User: A tryptophan stands out at this site on the target, a helix-turn-helix type 11 domain-containing protein. How does the starting minibinder meet it?

Target: MVDPGRETQYTESDVIEVFRDRTDYAEPLTASEVAEQLGCSRRTALNRLHDLQDETDVTSKKVGGRSRVWWIPVRMDG

Starting binder: SERERQIRILLSKVKYEQIGSVLFFRVPFKGRTYDVVVAVPKRPGKGLEHSIIYIFDKNDMISPKRAARLLKKIVKHVKSQ

Predicted starting complex, target first:
């Protein structure tokens, strides 16, 4: 049986869906929280979040000393 | 509600940055600086009482239970200013 690899199971669409499962896309999440929801490593989630930030409206901000939160900003009259 | 009251006090007393519906407060308190992150619901009819609040210090996110207790102290401090 071919195992196509863990990386292909965690597409950008899967990550976007983590935010869509919330009541509000704008809920900020850490990479660890995204990883927990997907069932993948933090590193995998982080790689996907960086890709999304480059390609979509996903944004992030450093908080505290060593943390970063990620979210999809609410757009008015988009 | 208590959540709404706390947020309104922060809005009135603390400088913040807003990106979309997320508010970022940086609050000095007892020799430390905390980032208080408030995600305000985007839906019509939802008020501040439905906001999600996170607190981060220099190291990491403060656990939700400890964050709730800390927020009460922070707001009390800020209100007394």
């Amino acid at each position: 049986m071919v195992d196509p690899g863990r990386e292909t199971q965690y597409t950008e669409s899967d990550v976007i869906e983590v935010f869509r499962d919330r009541t509000d896309y704008a809920e900020p999440l850490t990479a660890s929280e995204v990883a927990e929801q997907l069932g993948c490593s933090r590193r995998t989630a982080l790689n996907r979040l960086h890709d999304l930030q480059d390609e979509t409206d996903v944004t992030s901000k450093k908080v505290g000393g060593r943390s970063r939160v990620w979210w999809i900003p609410v757009r008015m009259d988009g | 509600s208590e959540r709404e009251r706390q947020i309104r006090i922060l809005l009135s007393k603390v400088k913040y940055e807003q990106i979309g519906s997320v508010l970022f407060f940086r609050v000095p308190f007892k020799g430390r600086t905390y980032d208080v992150v408030v995600a305000v619901p985007k839906r019509p009819g939802k008020g501040l009482e439905h906001s999600i609040i996170y607190i981060f210090d220099k190291n990491d996110m403060i656990s939700p239970k400890r964050a709730a207790r800390l927020l009460k102290k922070i707001v009390k401090h800020v209100k007394s200013q």

Reply: Binder I19, V22 and F24 gather around that tryptophan, target W71, while other strand and loop residues reach the surrounding surface. Every structure and binding effect here is computed, not measured.

User: Each step starts from the incumbent, the best design so far. Binder R8, in the first helix, has no stable target contact. Describe the change in predicted affinity from R8→N.

Reply: Predicted affinity holds steady. N8 also makes no lasting contact, which probably explains the indifference despite small shifts elsewhere. The starting design stays.

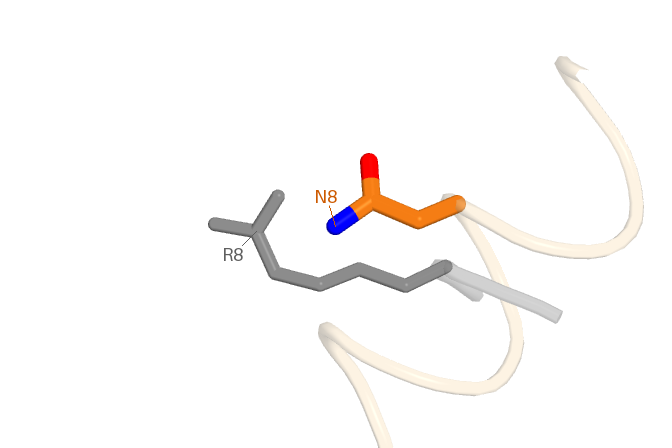
Binder R8→N, old side chain gray and new orange, with no target residue (blue in close-ups) near enough to draw. Here and below, any dashes link polar atoms that lie close in one sampled model; the text goes by what most predictions agree on, which may be fewer bonds.

User: In a binder loop, N59 grazes target R66 and S67, and D60 grazes S67. Would N59→E with D60→Y make it bind any differently?

Reply: No, essentially no differently in the prediction. E59 forms a salt bridge with target R66 and a backbone hydrogen bond to S67, while Y60 remains peripheral. Contacts come and go elsewhere, perhaps offsetting the gain. Neither substitution is kept.

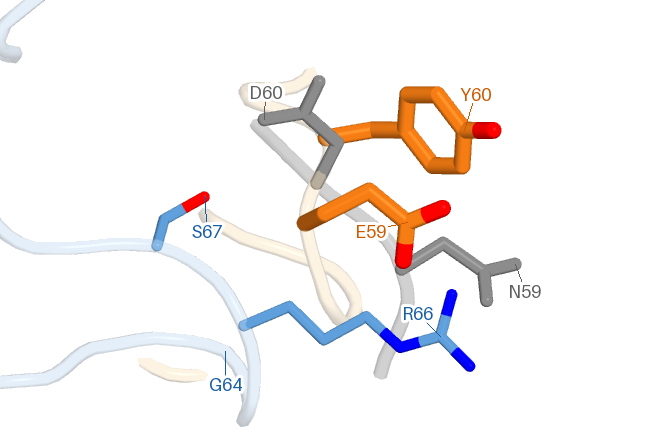
Binder N59→E and D60→Y with target G64, R66 and S67.

User: Binder I19, on the first strand, rests against target W71. Can you tell me whether I19→W damages the interface?

Reply: No, predicted binding likely holds. The larger ring reaches target T59 and K61 as well as W71, but the extra coverage seems to add little. I19 stays.

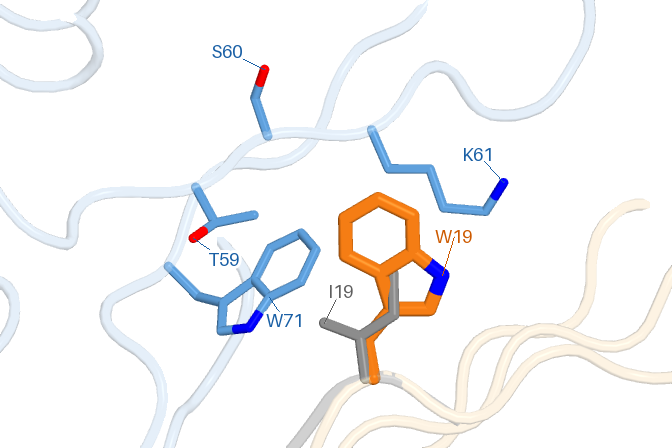
Binder I19→W with target T59, S60, K61 and W71.

User: Binder loop residue V40 brushes target D24, and binder K42 lies against target V74. Rate V40→L with K42→T as positive, negative or null for affinity.

Reply: Positive, most likely, as modelled. T42 keeps the V74 contact and hydrogen bonds to target D24 through both backbone and side chain, while L40 still only brushes D24. A short hydroxyl side chain plausibly suits that carboxylate, though neither substitution is isolated. Both enter the incumbent.

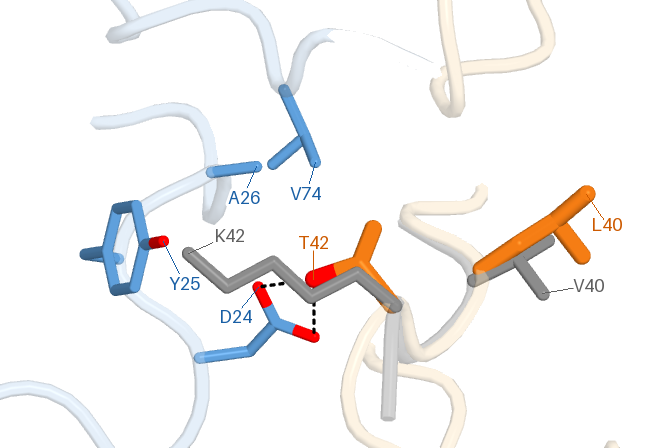
Binder V40→L and K42→T with target D24, Y25, A26 and V74.

User: Binder F24, on the second strand, nestles among target K61, V63, V69 and W71. Binder loop residue D57 shares a backbone hydrogen bond with target G65. Does F24→M with D57→Y gain or lose affinity?

Reply: It loses a great deal of predicted affinity and is dropped. No reliable bound arrangement emerges, so new contacts cannot be described. Removing the ring from a largely hydrophobic patch is a plausible cause, but D57→Y may contribute.

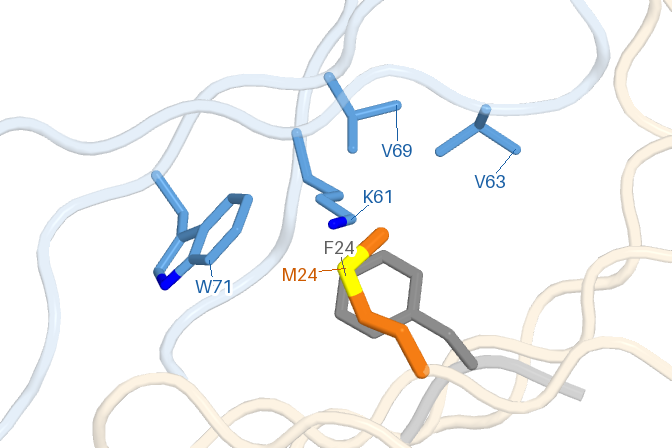
Binder F24→M with target K61, V63, V69 and W71.

User: Binder K58, in a loop, pairs its backbone with that of target G65. How does predicted affinity change with K58→Y?

Reply: Predicted affinity rises. Y58 makes backbone hydrogen bonds with target G65 and R66 and packs against both. The ring may steady this pairing, and removing a positive charge near an arginine may also help. Y58 is carried forward.

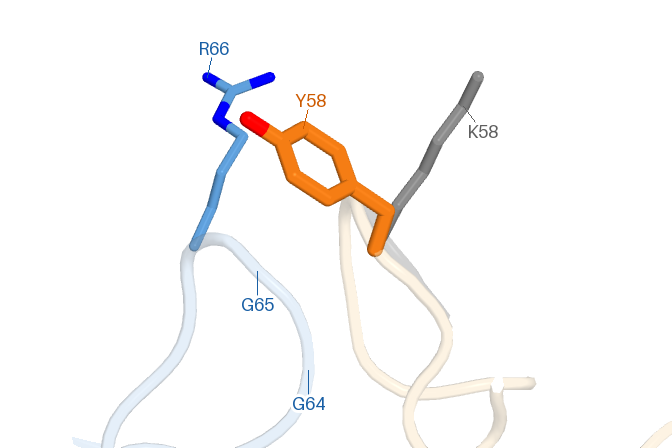
Binder K58→Y with target G64, G65 and R66.

User: Binder Y54, on the fourth strand, hydrogen bonds to target E27 and leans on P28. Would Y54→K bind any differently from the incumbent?

Reply: Yes, far more strongly, by prediction. K54 forms salt bridges with target E27 and E33 and hydrogen bonds to the P28 backbone, while binder M61 settles against target E33. A flexible, positive side chain appears well matched to these neighbouring acids. K54 joins the incumbent.

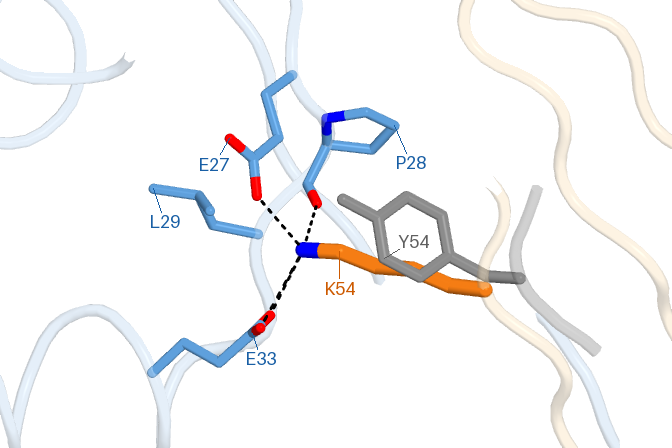
Binder Y54→K with target E27, P28, L29 and E33.

User: On the same strand, binder I52 sits against target E27. Does I52→G damage the interface?

Reply: Yes, binding is expected to suffer. G52 has no persistent target contact. Glycine removes the packing surface and may also loosen the strand, so I52 stays.

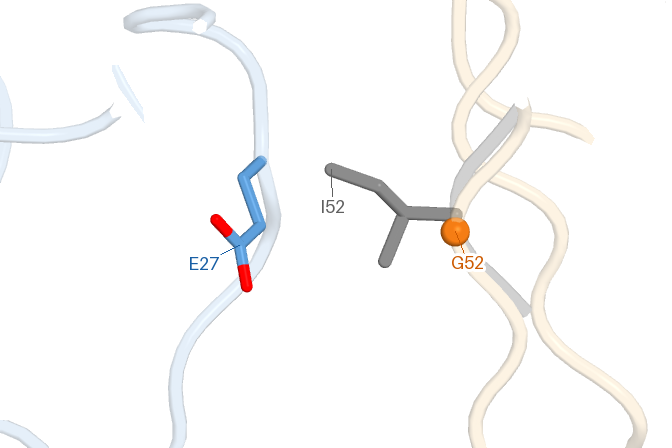
Binder I52→G with target E27.

User: Binder I19 touches target W71, and binder loop residue R43 hydrogen bonds to the backbone of target T23. How would you rate I19→D with R43→F?

Reply: Null, most likely, for predicted affinity. D19 still touches W71, and F43 trades the hydrogen bond for packing against target D24. Both positions may be tolerant, or the effects may cancel. The incumbent stands.

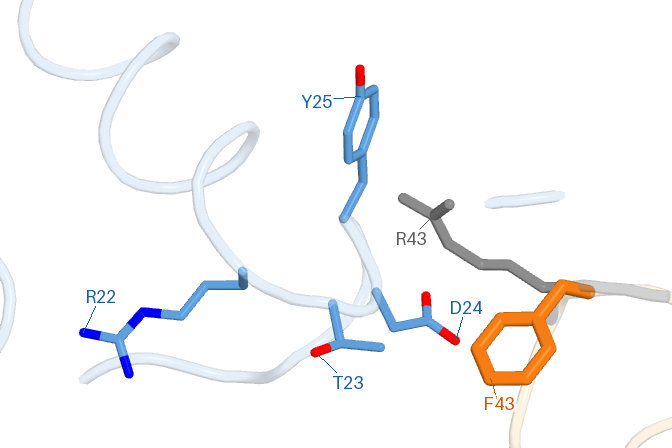
Binder R43→F with target R22, T23, D24 and Y25.

User: Binder V22, on the second strand, contacts target P28 and W71. Explain whether V22→A gains or loses affinity.

Reply: Neither; predicted affinity is conserved. A22 keeps W71 but lets go of P28. New backbone hydrogen bonds, from binder I19 to target W71 and binder S21 to target V74, may compensate. V22 is retained.

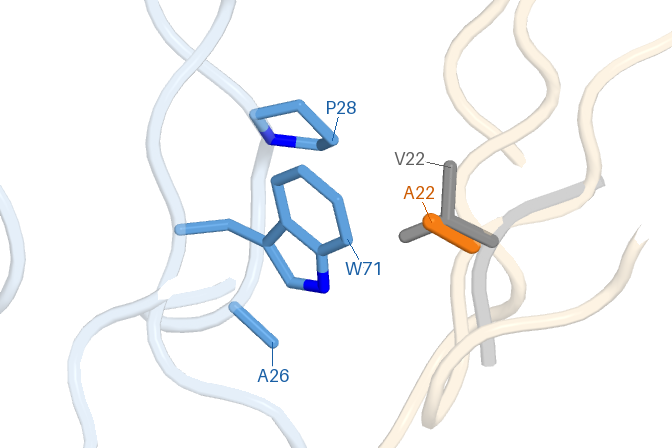
Binder V22→A with target A26, P28 and W71.

User: Further along that strand, binder R26 only skims target G64. Describe the effect of R26→T.

Reply: Predicted affinity stays level. T26 makes no regular target contact, and the arginine probably had little to lose. The substitution is not adopted.

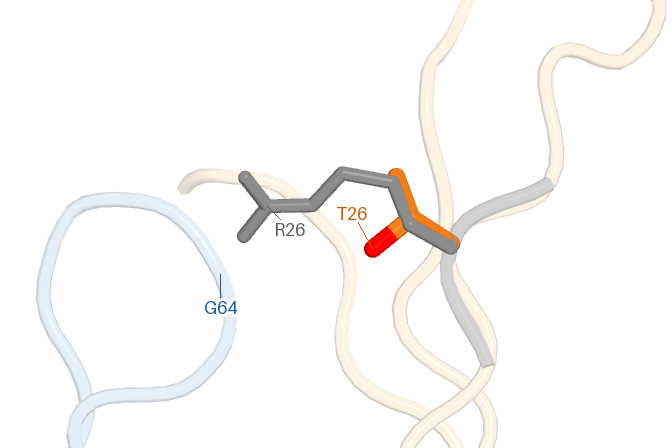
Binder R26→T with target G64.

User: Binder R43 bonds to the target's T23 backbone, while binder K54 engages target E27, E33 and the P28 backbone. Would R43→K with K54→E change binding?

Reply: Yes, it is predicted to bind far more weakly. K43 preserves its hydrogen bond, but E54 puts a negative charge beside E27 and E33. Repulsion in place of salt bridges is the likeliest explanation, although this step does not separate the substitutions. Both are discarded.

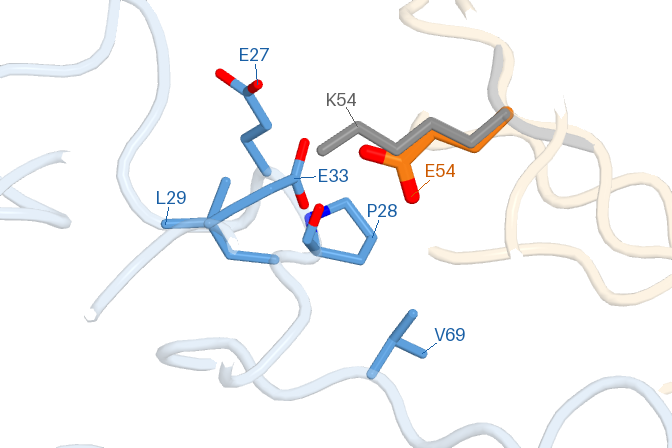
Binder K54→E with target E27, P28, L29, E33 and V69.

User: Binder P41, in a loop, makes glancing contact with target D24. Does P41→K harm the interface?

Reply: Yes, modelled binding likely suffers. K41 packs against D24, but binder T42 loses its hydrogen bonds to that residue, and binder R43 loses its bond to target T23. Proline's rigidity probably holds these neighbours in position. P41 stays.

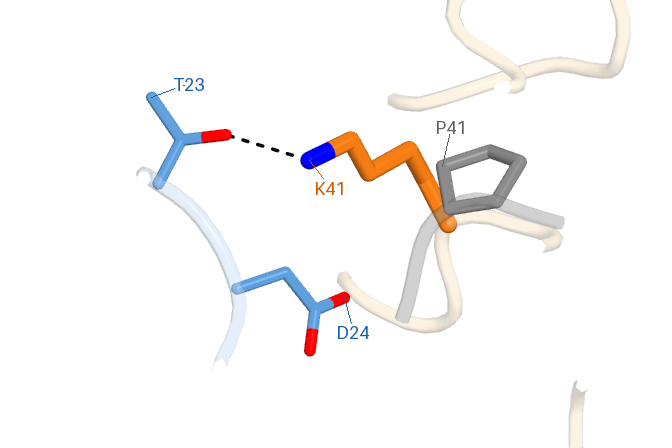
Binder P41→K with target T23 and D24.

User: Binder loop residue M61 lies against target E33. Rate M61→T for affinity.

Reply: Negative, most likely, in the prediction. T61 only grazes target T30 and S67, apparently too short to reach E33. Binder Y58 also stops packing against target R66, although binder D57 gains a backbone bond with target G65. The incumbent is unchanged.

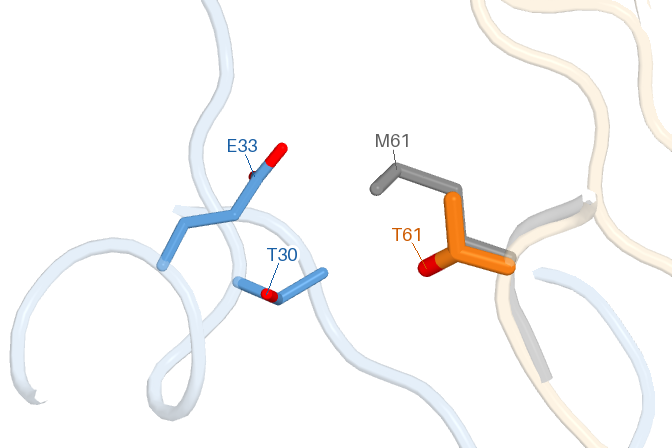
Binder M61→T with target T30 and E33.

User: Binder I19 rests on target W71, and binder T42 hydrogen bonds to target D24 and touches V74. Does I19→V with T42→D gain or lose affinity?

Reply: It loses predicted affinity. V19 still meets W71, whereas D42 keeps only V74. An acid is a poor partner for D24, and position 19 has seemed tolerant, so suspicion falls on T42→D without proof. Neither is kept.

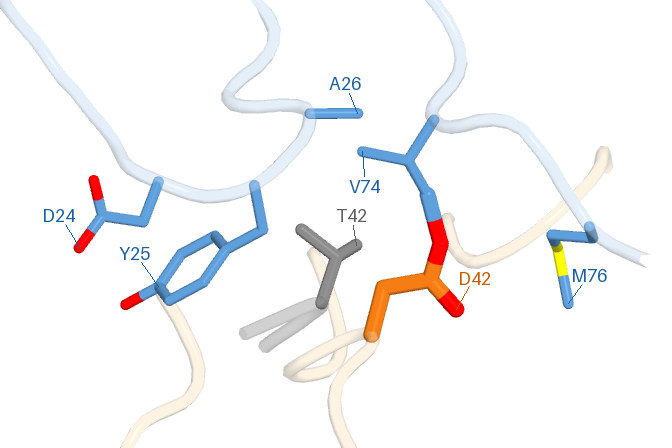
Binder T42→D with target D24, Y25, A26, V74 and M76.

User: Binder K13, in the first helix, has no lasting target contact. What does K13→R do to predicted affinity?

Reply: Predicted affinity holds steady. R13 keeps the charge and likewise stays out of the interface, which probably accounts for the result. K13 remains.

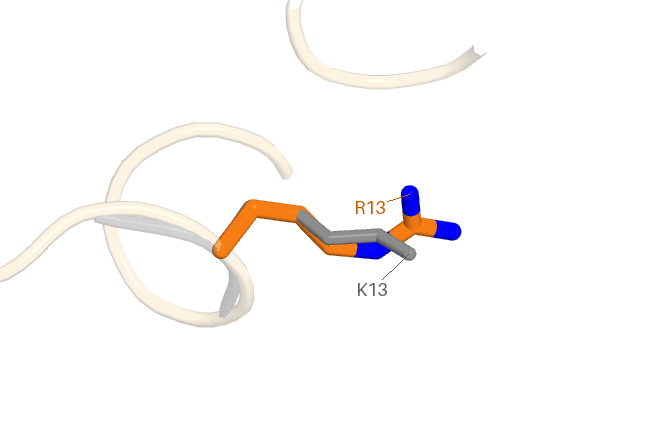
Binder K13→R, with no target residue near enough to draw.

User: Binder M61 packs against target E33. Would M61→Y bind any differently from the incumbent?

Reply: Yes, more weakly, as computed. Y61 touches target T30 and E33 and hydrogen bonds to E33, so its own contacts do not explain the drop. As with threonine, binder Y58 loses its packing against target R66, suggesting that methionine better supports this loop's arrangement. M61 stays.

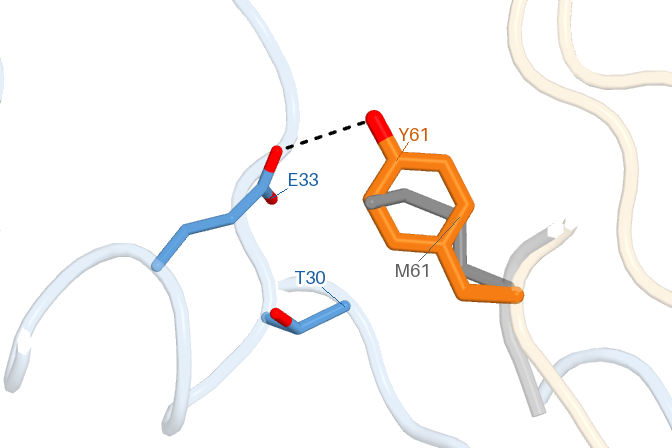
Binder M61→Y with target T30 and E33.

User: Which design is best overall?

Reply: The incumbent carrying V40→L, K42→T, Y54→K and K58→Y. It is predicted to bind far better than the start, with a confidently modelled interface.

Its sequence: SERERQIRILLSKVKYEQIGSVLFFRVPFKGRTYDVVVALPTRPGKGLEHSIIKIFDYNDMISPKRAARLLKKIVKHVKSQ

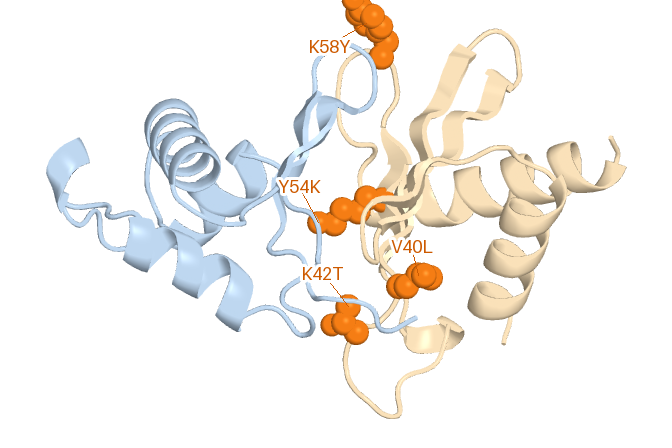
The whole final complex, target pale blue and binder pale orange, with side chains that differ from the start as orange spheres.

User: What does this target want from a binder?

Reply: The predictions most clearly favor a positive side chain, lysine, at binder position 54, between target E27 and E33. They also favor tyrosine at 58 against target G65 and R66, isoleucine at 52 against target E27, and flexible methionine at 61 beside target E33. Near target D24, they favor rigid proline at binder position 41 followed by a small hydrogen bond donor, threonine, whose benefit is seen only together with L40.

Binder F24 and F56 cover the hydrophobic surface around target V63, so aromatic rings look worth keeping there, though F24 is changed only in a pair and F56 is never varied. Binder positions 8, 13, 19, 22 and 26 appear to tolerate the single substitutions tried.

The predictions argue against acids facing the target's acids, glycine at binder position 52, and loop substitutions that gain a local contact while costing their neighbours theirs.